The target is PyrR, a bifunctional pyr operon transcriptional regulator and uracil phosphoribosyltransferase from Myxococcia: MLDRTDLDQVLRSLADEVLALPWPHDPATFPWLVGIRSGGVAVAEELAAMLTVALGFAPQVGALDITLYRDDMWLKGPRAAEGQTALPGDLTGRRVVLVDDVLYTGRTVRAALNALVDFGRPRAVALAVLLDRGGRELPIAADAVGHVLAVPPGDKIQVRCDARGRLHSVVQVPVDAGSPAKVVSP

The starting design is a 65-residue minibinder: SREERFQKLFRDHKREQRRQARKIIRKAIREGSLASKEFNKNKKELKVRGFAKWQKKKAKFEASQ

In silico complex, binder last:
């Protein structure tokens, strides 16, 4: 669906939209980029690299584990490979750009917002997503979007990384192409 | 009703797990250790044990029907 050359263009567009946020661009006040585990961290790291070129300094990058705030955690259990939270410190008074790979229903973002408040009271939080596929079930929108996709209902979008953990490709998985039956959560 | 009692059980369990997570996070903030191996080990253990506790609570609720 998208290859690495396409992703380079999408990442550049996302970086431009983050730079367009009405916030100062100095090292002391620039927002921390906080990637939502697991797919958002690679996006945040590559976004930070793009922003470093434009800004002349490296934005801080964090990672946020949202497992306890996901509705399906109590049905499926924690995943060993889900990763860890890594934040530079207390978020109080900090501007934050929450970063995810795919915006779908908005449920992941809601869980991430709930998780963030445990780490302090940010001055402001913006949402940056690599891909917006529509299909919102919550009143949540991104402030910065790399690319908008038209995806049939029920189809999955997977952002894949290479062995080094860098973004590699985007694959669309049709609902009828041998996908496992969905498990309905309580 | 049965469904209302189940949803209350689930909500109470989630609230307690989040309360314990906040205790771990607040301690790590005071100690400046939000990326430490110990912090992440404690959070991982909370998730694993919390899920196991939920499975037991759910099974007990179902057996009481």
């Amino acid at each position: 669906m998208l290859d690495r050359t396409d992703l380079d263009q999408v990442l550049r567009s996302l970086a431009d939209e983050v730079l367009a946020l009405p916030w100062p661009h100095d090292p002391a006040t620039f927002p921390w980029l906080v990637g939502i585990r697991s797919g958002g961290v690679a996006v945040a790291e590559e976004l930070a690299a793009m922003l470093t070129v434009a800004l002349g300094f490296a934005p801080q990058v964090g990672a946020l584990d949202i497992t306890l705030y996901r509705d399906d955690m109590w049905l499926k259990g924690p995943r060993a490979a889900e990763g860890q939270t890594a934040l530079p410190g207390d978020l109080t008074g900090r501007r934050v750009v929450l970063v995810d790979d795919v915006l779908y229903t908005g449920r992941t973002v809601r869980a991430a917002l709930n998780a963030l408040v445990d780490f302090g009271r940010p001055r402001a939080v913006a949402l940056a997503v690599l891909l917006d596929r529509g299909g919102r079930e919550l009143p949540i929108a991104a402030d910065a979007v790399g690319h908008v996709l038209a995806v049939p209902p029920g189809d999955k979008i997977q952002v894949r990384c290479d062995a080094r953990g860098r973004l590699h490709s985007v694959v669309q998985v049709p609902v009828d192409a041998g996908s496992p039956a969905k498990v309905v959560s309580p | 009703s049965r469904e209302e009692r189940f949803q209350k059980l689930f909500r109470d369990h989630k609230r307690e797990q989040r309360r314990q997570a906040r205790k771990i996070i607040r301690k790590a903030i005071r100690e400046g250790s939000l990326a430490s191996k110990e912090f992440n080990k404690n959070k991982k253990e909370l998730k694993v044990r919390g899920f196991a506790k939920w499975q037991k609570k759910k099974a007990k609720f179902e057996a009481s029907q």

Two binder helices and their connecting loop cover a site with the target's Trp74 at one end and Phe119 at the other, along with the acidic Asp65, Asp90 and Asp118. Below, residues numbered 65 and up are the target's, and lower numbers are the binder's. Every structure and outcome comes from computer prediction, with nothing measured in a lab.

## Step 1: Three smaller side chains

Phe10→Leu and Trp54→Met replace two rings resting on the target's Trp74, while Ile29→Ala trims a contact with Asp90 and Phe119. Predicted binding is far weaker, and the binder finds no convincing position. Lost nonpolar surface may be responsible, but no single edit can be blamed.

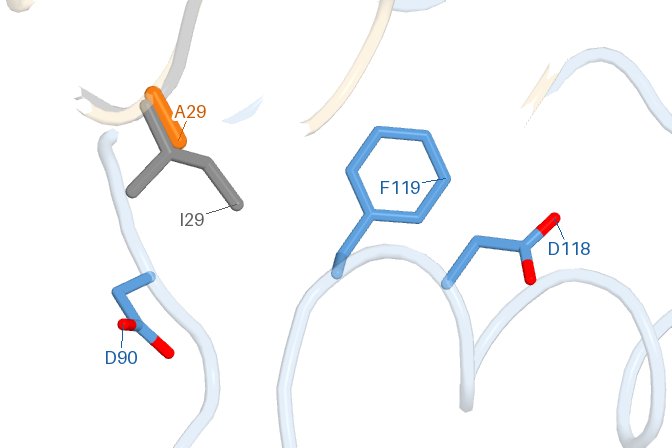
Ile29→Ala overlaid on the earlier pose, with the old side chain gray, the new one orange and target residues Asp90, Asp118 and Phe119 blue. Only one of the repeated predictions is pictured each time, with dashes for its possible hydrogen bonds; the text goes by what most predictions agree on, which may be fewer bonds.

## Step 2: Four polar positions

Gln17→Met and Arg22→Tyr change residues lying against Trp74 and Asp118, respectively. Ser33→Ala and Lys43→Leu affect positions with little or no target contact. The design comes out far ahead in the prediction and becomes the running best, carrying all four edits forward.

Met17 and Tyr22 keep the same partners, and Ala33 and Leu43 make no lasting contact. Elsewhere, binder Arg26 gains a salt bridge to Asp90, and Leu34 reaches Leu87. Methionine may suit the tryptophan ring better than glutamine does, though the credit is shared.

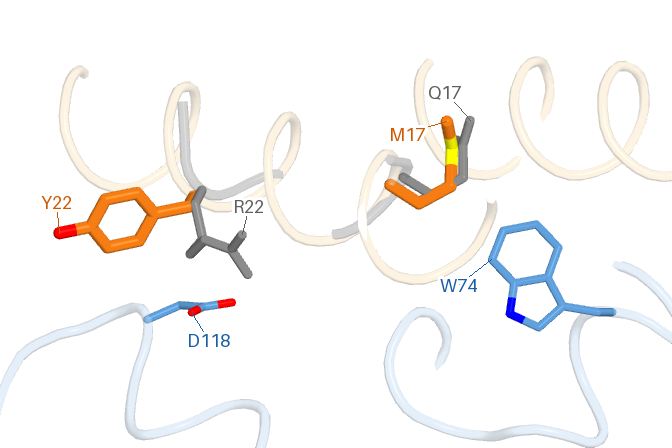
Gln17→Met and Arg22→Tyr with target Trp74 and Asp118.

## Step 3: Along the first helix

Phe10→Trp enlarges a neighbor of Trp74, while Lys14→Met, Arg18→Tyr and Arg26→Phe replace the salt-bridge partners of Asp71, Asp118 and Asp90. Together they are predicted to diminish binding sharply. No reliable complex emerges, plausibly because three positive charges vanish from opposite an acidic surface.

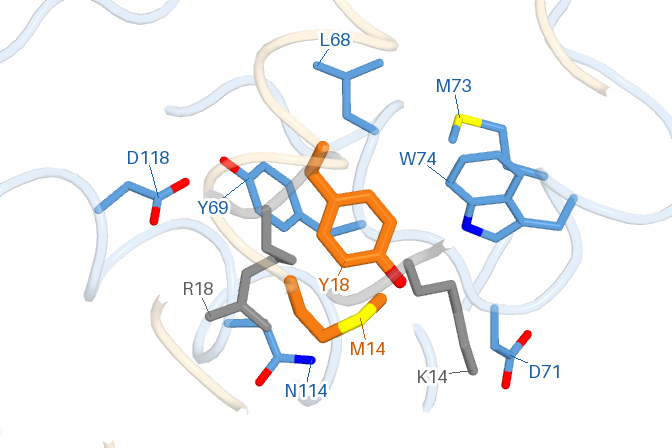
Arg18→Tyr and Lys14→Met near target Tyr69, Asp71 and Asp118.

## Step 4: Charge and bulk

Ile29→Asp alters the contact with Asp90 and Phe119, and Phe39→Trp the one with Thr85. Lys47→Arg swaps a residue that pairs with Asp65 and Glu82. Predicted binding is much weaker, with no dependable placement. Asp29 could repel Asp90, and either larger side chain might fit poorly.

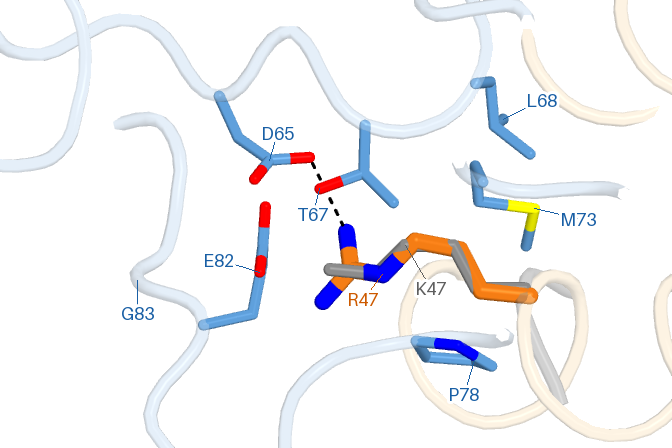
Lys47→Arg among target Asp65, Thr67, Leu68 and Glu82.

## Step 5: Two arginines and the loop

Arg18→Leu and Arg26→Leu replace the partners of Asp118 and Asp90. Leu34→Asn changes a loop residue nestled against Leu87, Gly89 and Phe119. This variant comes out behind in the prediction.

Leu18 lies against Leu68 and Tyr69, Leu26 loses touch with the target, and Asn34 hydrogen-bonds to the Gly89 backbone. That bond probably cannot repay two salt bridges and the loop's nonpolar packing.

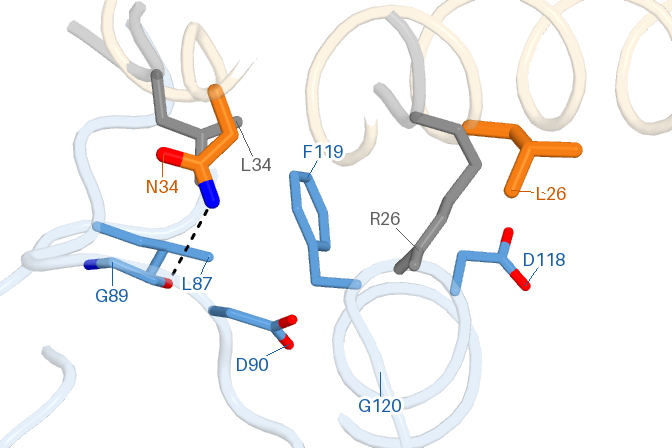
Leu34→Asn and Arg26→Leu near target Gly89, Asp90 and Phe119.

## Step 6: Two valines and an aspartate

Ile25→Val and Ile29→Val shorten two neighbors of Phe119. Phe51→Asp replaces a ring spanning Trp74, Lys76, Gly77 and Pro78. The set is predicted to be very harmful.

Both valines still reach Phe119. Asp51 hydrogen-bonds to Trp74 but gives up Lys76 and Gly77, and binder Lys14 and Arg26 lose their salt bridges. A small charged group is probably a poor substitute for a broad nonpolar ring.

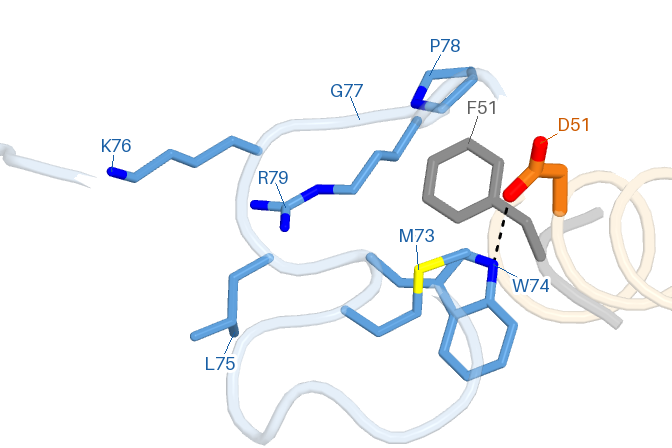
Phe51→Asp beside the target stretch from Met73 to Arg79.

## Step 7: Positions 10, 40 and 51

Phe10→Tyr and Phe51→Leu vary two contacts with Trp74, and Asn40→Glu changes a residue hydrogen-bonded to the Thr85 backbone. Predicted binding is weaker.

Tyr10 gains hydrogen bonds to the target backbone, but Glu40 loses the Thr85 bond and Leu51 touches only Trp74 and Pro78. The losses appear to outweigh the gains.

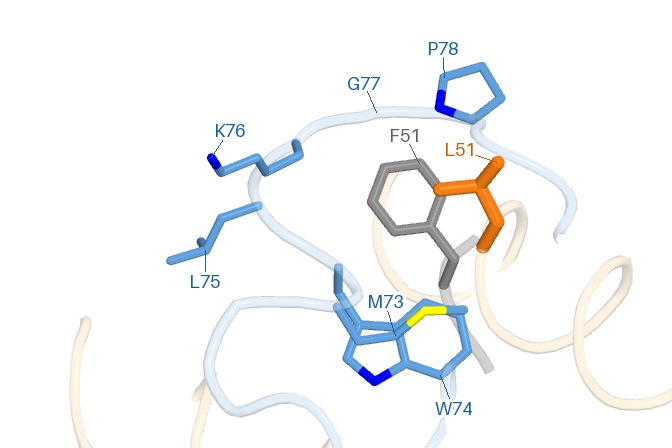
Phe51→Leu with target Trp74, Lys76, Gly77 and Pro78.

## Step 8: A serine and two charge reversals

His13→Ser shrinks a neighbor of Trp74, Lys14→Glu reverses the charge paired with Asp71, and Lys41→Glu changes a position without steady contact. In the prediction, the design falls behind.

Ser13 only grazes Trp74, and Glu14 stays on that ring but loses the salt bridge. Extra negative charge likely sits badly with this acidic site.

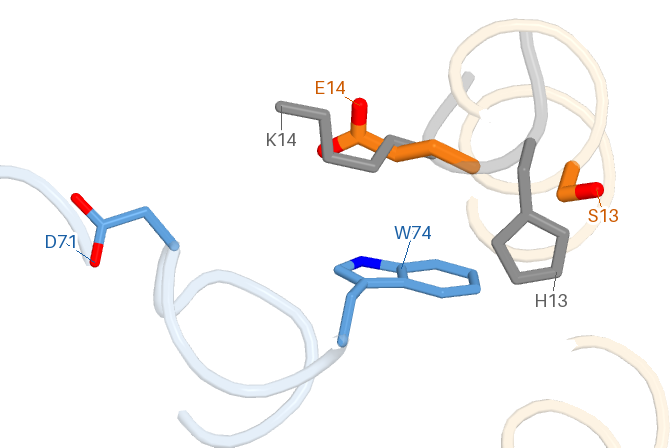
Lys14→Glu and His13→Ser with target Asp71 and Trp74.

## Step 9: Mostly the second helix

Tyr22→Phe removes a hydroxyl from the residue on Asp118. Val48→Thr and Gly50→Glu alter glancing contacts with Pro78 and Trp74, and Phe51→Thr replaces the ring touching both. The combination is predicted to diminish binding.

Phe22 keeps its partner. Thr51 hydrogen-bonds to Trp74 but covers less of the target, and the salt bridges to Asp71 and Asp90 disappear. Again, a polar bond seems not to make up for such losses.

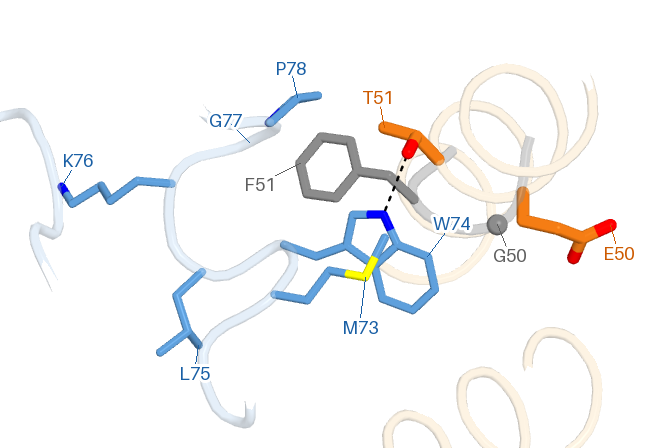
Phe51→Thr and Gly50→Glu near target Trp74 and Pro78.

## Step 10: Around Trp74

His13→Thr, Gly50→Met and Phe51→Trp all change residues bordering Trp74. Arg18→Lys shortens a side chain that contacts Tyr69, Asn114 and Asp118. The result comes out behind in the prediction.

Met50 now rests on Trp74, and Trp51 spreads from Met73 to Pro78, but Lys18 holds no steady contact. Charge alone may be insufficient at position 18, or the added bulk may fit less well than its contacts suggest.

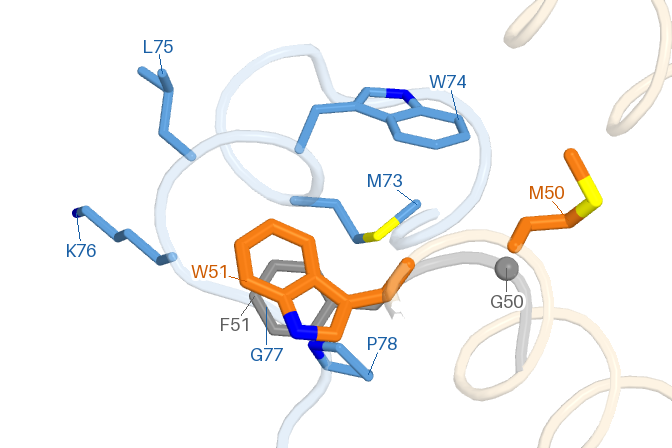
Phe51→Trp and Gly50→Met along target Met73 to Pro78.

## Step 11: Positions 18, 26 and 34

Arg18→Val and Arg26→Glu revisit the partners of Asp118 and Asp90, while Leu34→Met changes the loop's contact with Leu87, Gly89 and Phe119. Predicted binding is far weaker, and the binder's placement is uncertain. Repulsion between Glu26 and Asp90 is a plausible contributor.

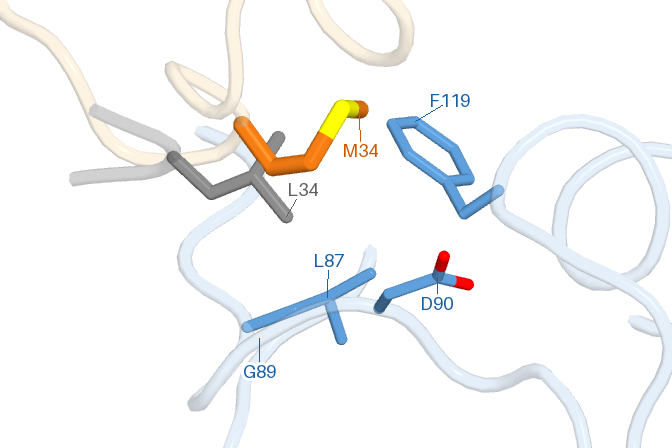
Leu34→Met among target Leu87, Gly89, Asp90 and Phe119.

## Step 12: The middle of the first helix

Arg18→Thr and Tyr22→Asn shrink two residues touching Asp118, and Ala21→Phe puts a ring where alanine just brushes Leu68 and Tyr69. These edits are predicted to be very harmful. There is no trustworthy complex to inspect, but crowding at 21 and lost contacts on either side could both matter.

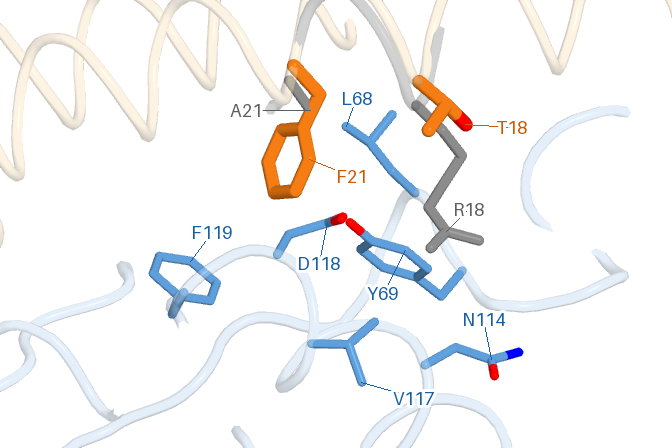
Ala21→Phe and Arg18→Thr near target Leu68, Tyr69 and Asp118.

## Step 13: Two alanines and a methionine

Ile29→Ala trims the contact with Asp90 and Phe119, Trp54→Met changes a neighbor of Trp74, and Lys60→Ala affects a residue with no steady partner. The design comes out ahead in the prediction, so all three edits join the running best.

Met54 stays on Trp74, while Ala29 only skims Asp90. Binder Lys14 shifts to Tyr69 and the Arg70 backbone, Met17 reaches Leu68, and Phe51 now sits against Thr67, Met73, Ala80 and Ala81. The gain may come from this resettling.

Two of these edits also appear in step 1. That casts suspicion on Phe10→Leu there, although the surrounding sequence differs too.

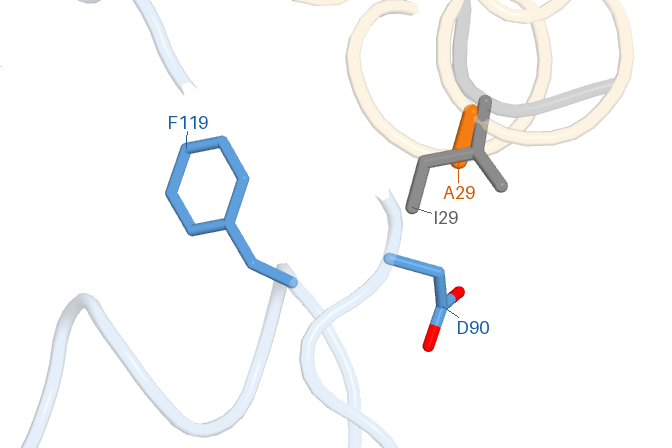
Ile29→Ala with target Asp90 and Phe119.

## Step 14: Three rings

His13→Ile changes a contact with Trp74, Phe39→Asn removes the ring on Thr85, and Phe51→Tyr adds a hydroxyl near Met73, Ala80 and Ala81. Predicted binding drops steeply, leaving no credible arrangement. Lost ring packing or an awkwardly buried hydroxyl could explain it.

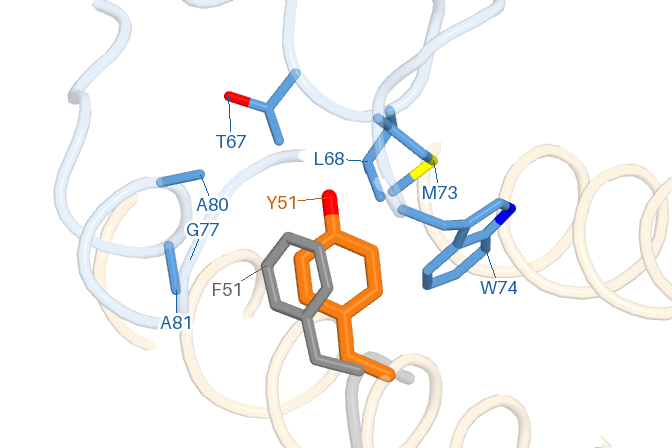
Phe51→Tyr overlaid on the earlier pose, near target Thr67, Met73, Ala80 and Ala81.

## Step 15: The loop and both helices

Lys14→Glu reverses the charge beside Tyr69 and Arg70, and Met54→Gln makes a Trp74 contact polar. Leu34→Ala and Ala35→Met reshape the loop where it meets Phe119 and Ala86. The variant lands far behind in the prediction, without a clear binding position. Losing leucine's packing is one of several possible causes.

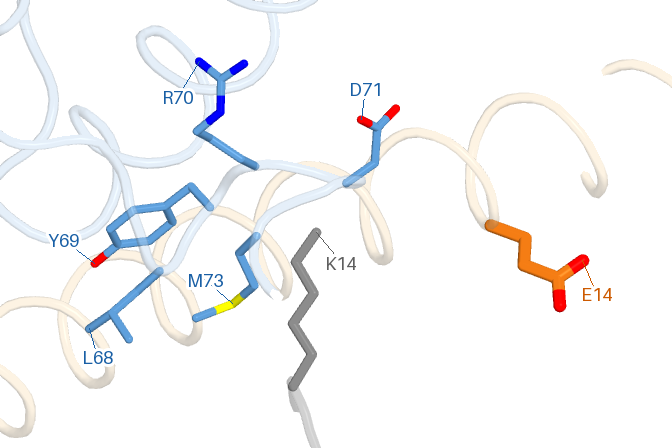
Lys14→Glu overlaid on the earlier pose, near target Tyr69, Arg70 and Asp71.

## Step 16: Swaps within chemical families

Phe10→Trp enlarges the ring on Asp71 and Trp74, Leu34→Val and Ala35→Leu alter loop contacts with Leu87 and Ala86, and Lys47→Arg replaces the partner of Asp65. They are predicted to diminish binding greatly, and no reliable complex forms. Since each edit keeps its chemical class, shape probably matters at one or more of these positions.

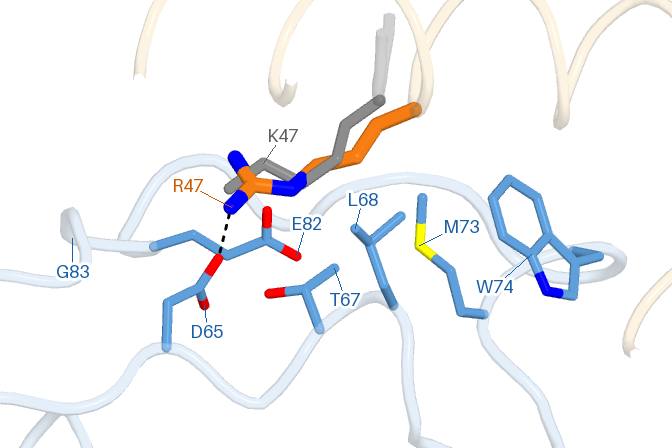
Lys47→Arg with target Asp65, Thr67, Leu68 and Gly83.

## Step 17: Positions 14, 17, 39 and 54

Lys14→Asn shortens the residue on Tyr69, and Met17→Phe enlarges the one on Leu68 and Met73. Phe39→Val and Met54→Ile put branched side chains at contacts with Thr85 and Trp74. Predicted binding is much weaker. With the binder's position unresolved, contacts cannot say why.

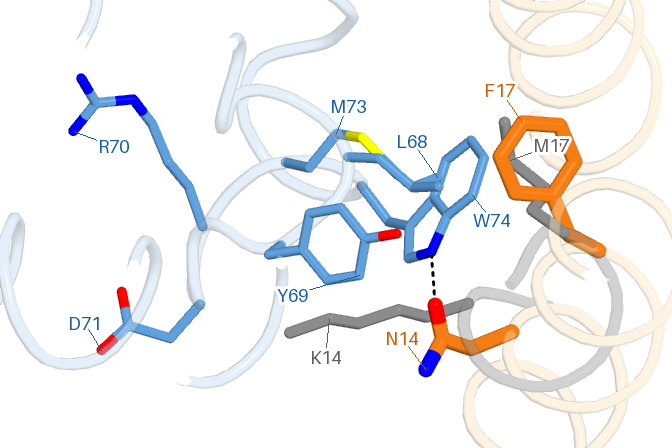
Lys14→Asn and Met17→Phe near target Leu68, Tyr69, Arg70 and Met73.

## What this target wants

The best design overall is the one from step 13, which includes the edits of step 2 and is predicted to bind far more strongly than the start: SREERFQKLFRDHKREMRRQAYKIIRKAAREGALASKEFNKNLKELKVRGFAKMQKKKAAFEASQ

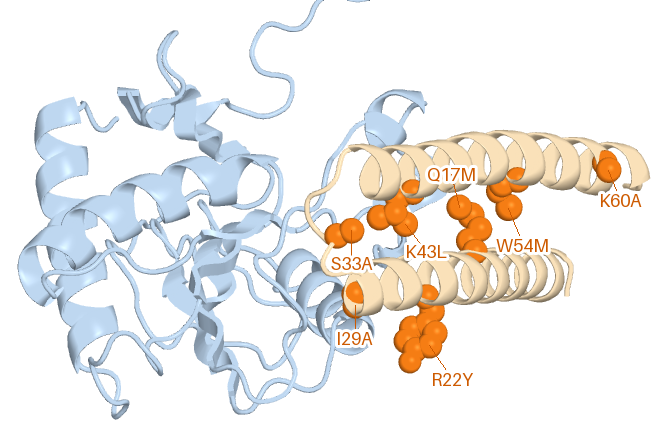
The final complex, with the target pale blue, the binder pale orange and side chains that differ from the start as orange spheres.

Edits always come in groups here, so each positional preference is an inference. Around the target's Leu68, Met73 and Trp74, the predictions favor rings and flexible nonpolar side chains: Phe10, His13, Met17, Phe51 and Met54. Every variant replacing Phe51, whether with something smaller or larger, falls behind.

Toward Phe119, they favor Tyr22 and Ile25 on Asp118, Leu34 against Leu87 and Phe119, a small Ala35, and Phe39 and Asn40 at Thr85. Position 29 can be as small as alanine.

They also favor keeping the basic residues: Arg26 paired with Asp90, Lys47 paired with Asp65, and the long side chains of Lys14 and Arg18 against Tyr69. They argue against putting acids on the binding face, trading nonpolar packing for an isolated hydrogen bond, and assuming that lysine and arginine are interchangeable.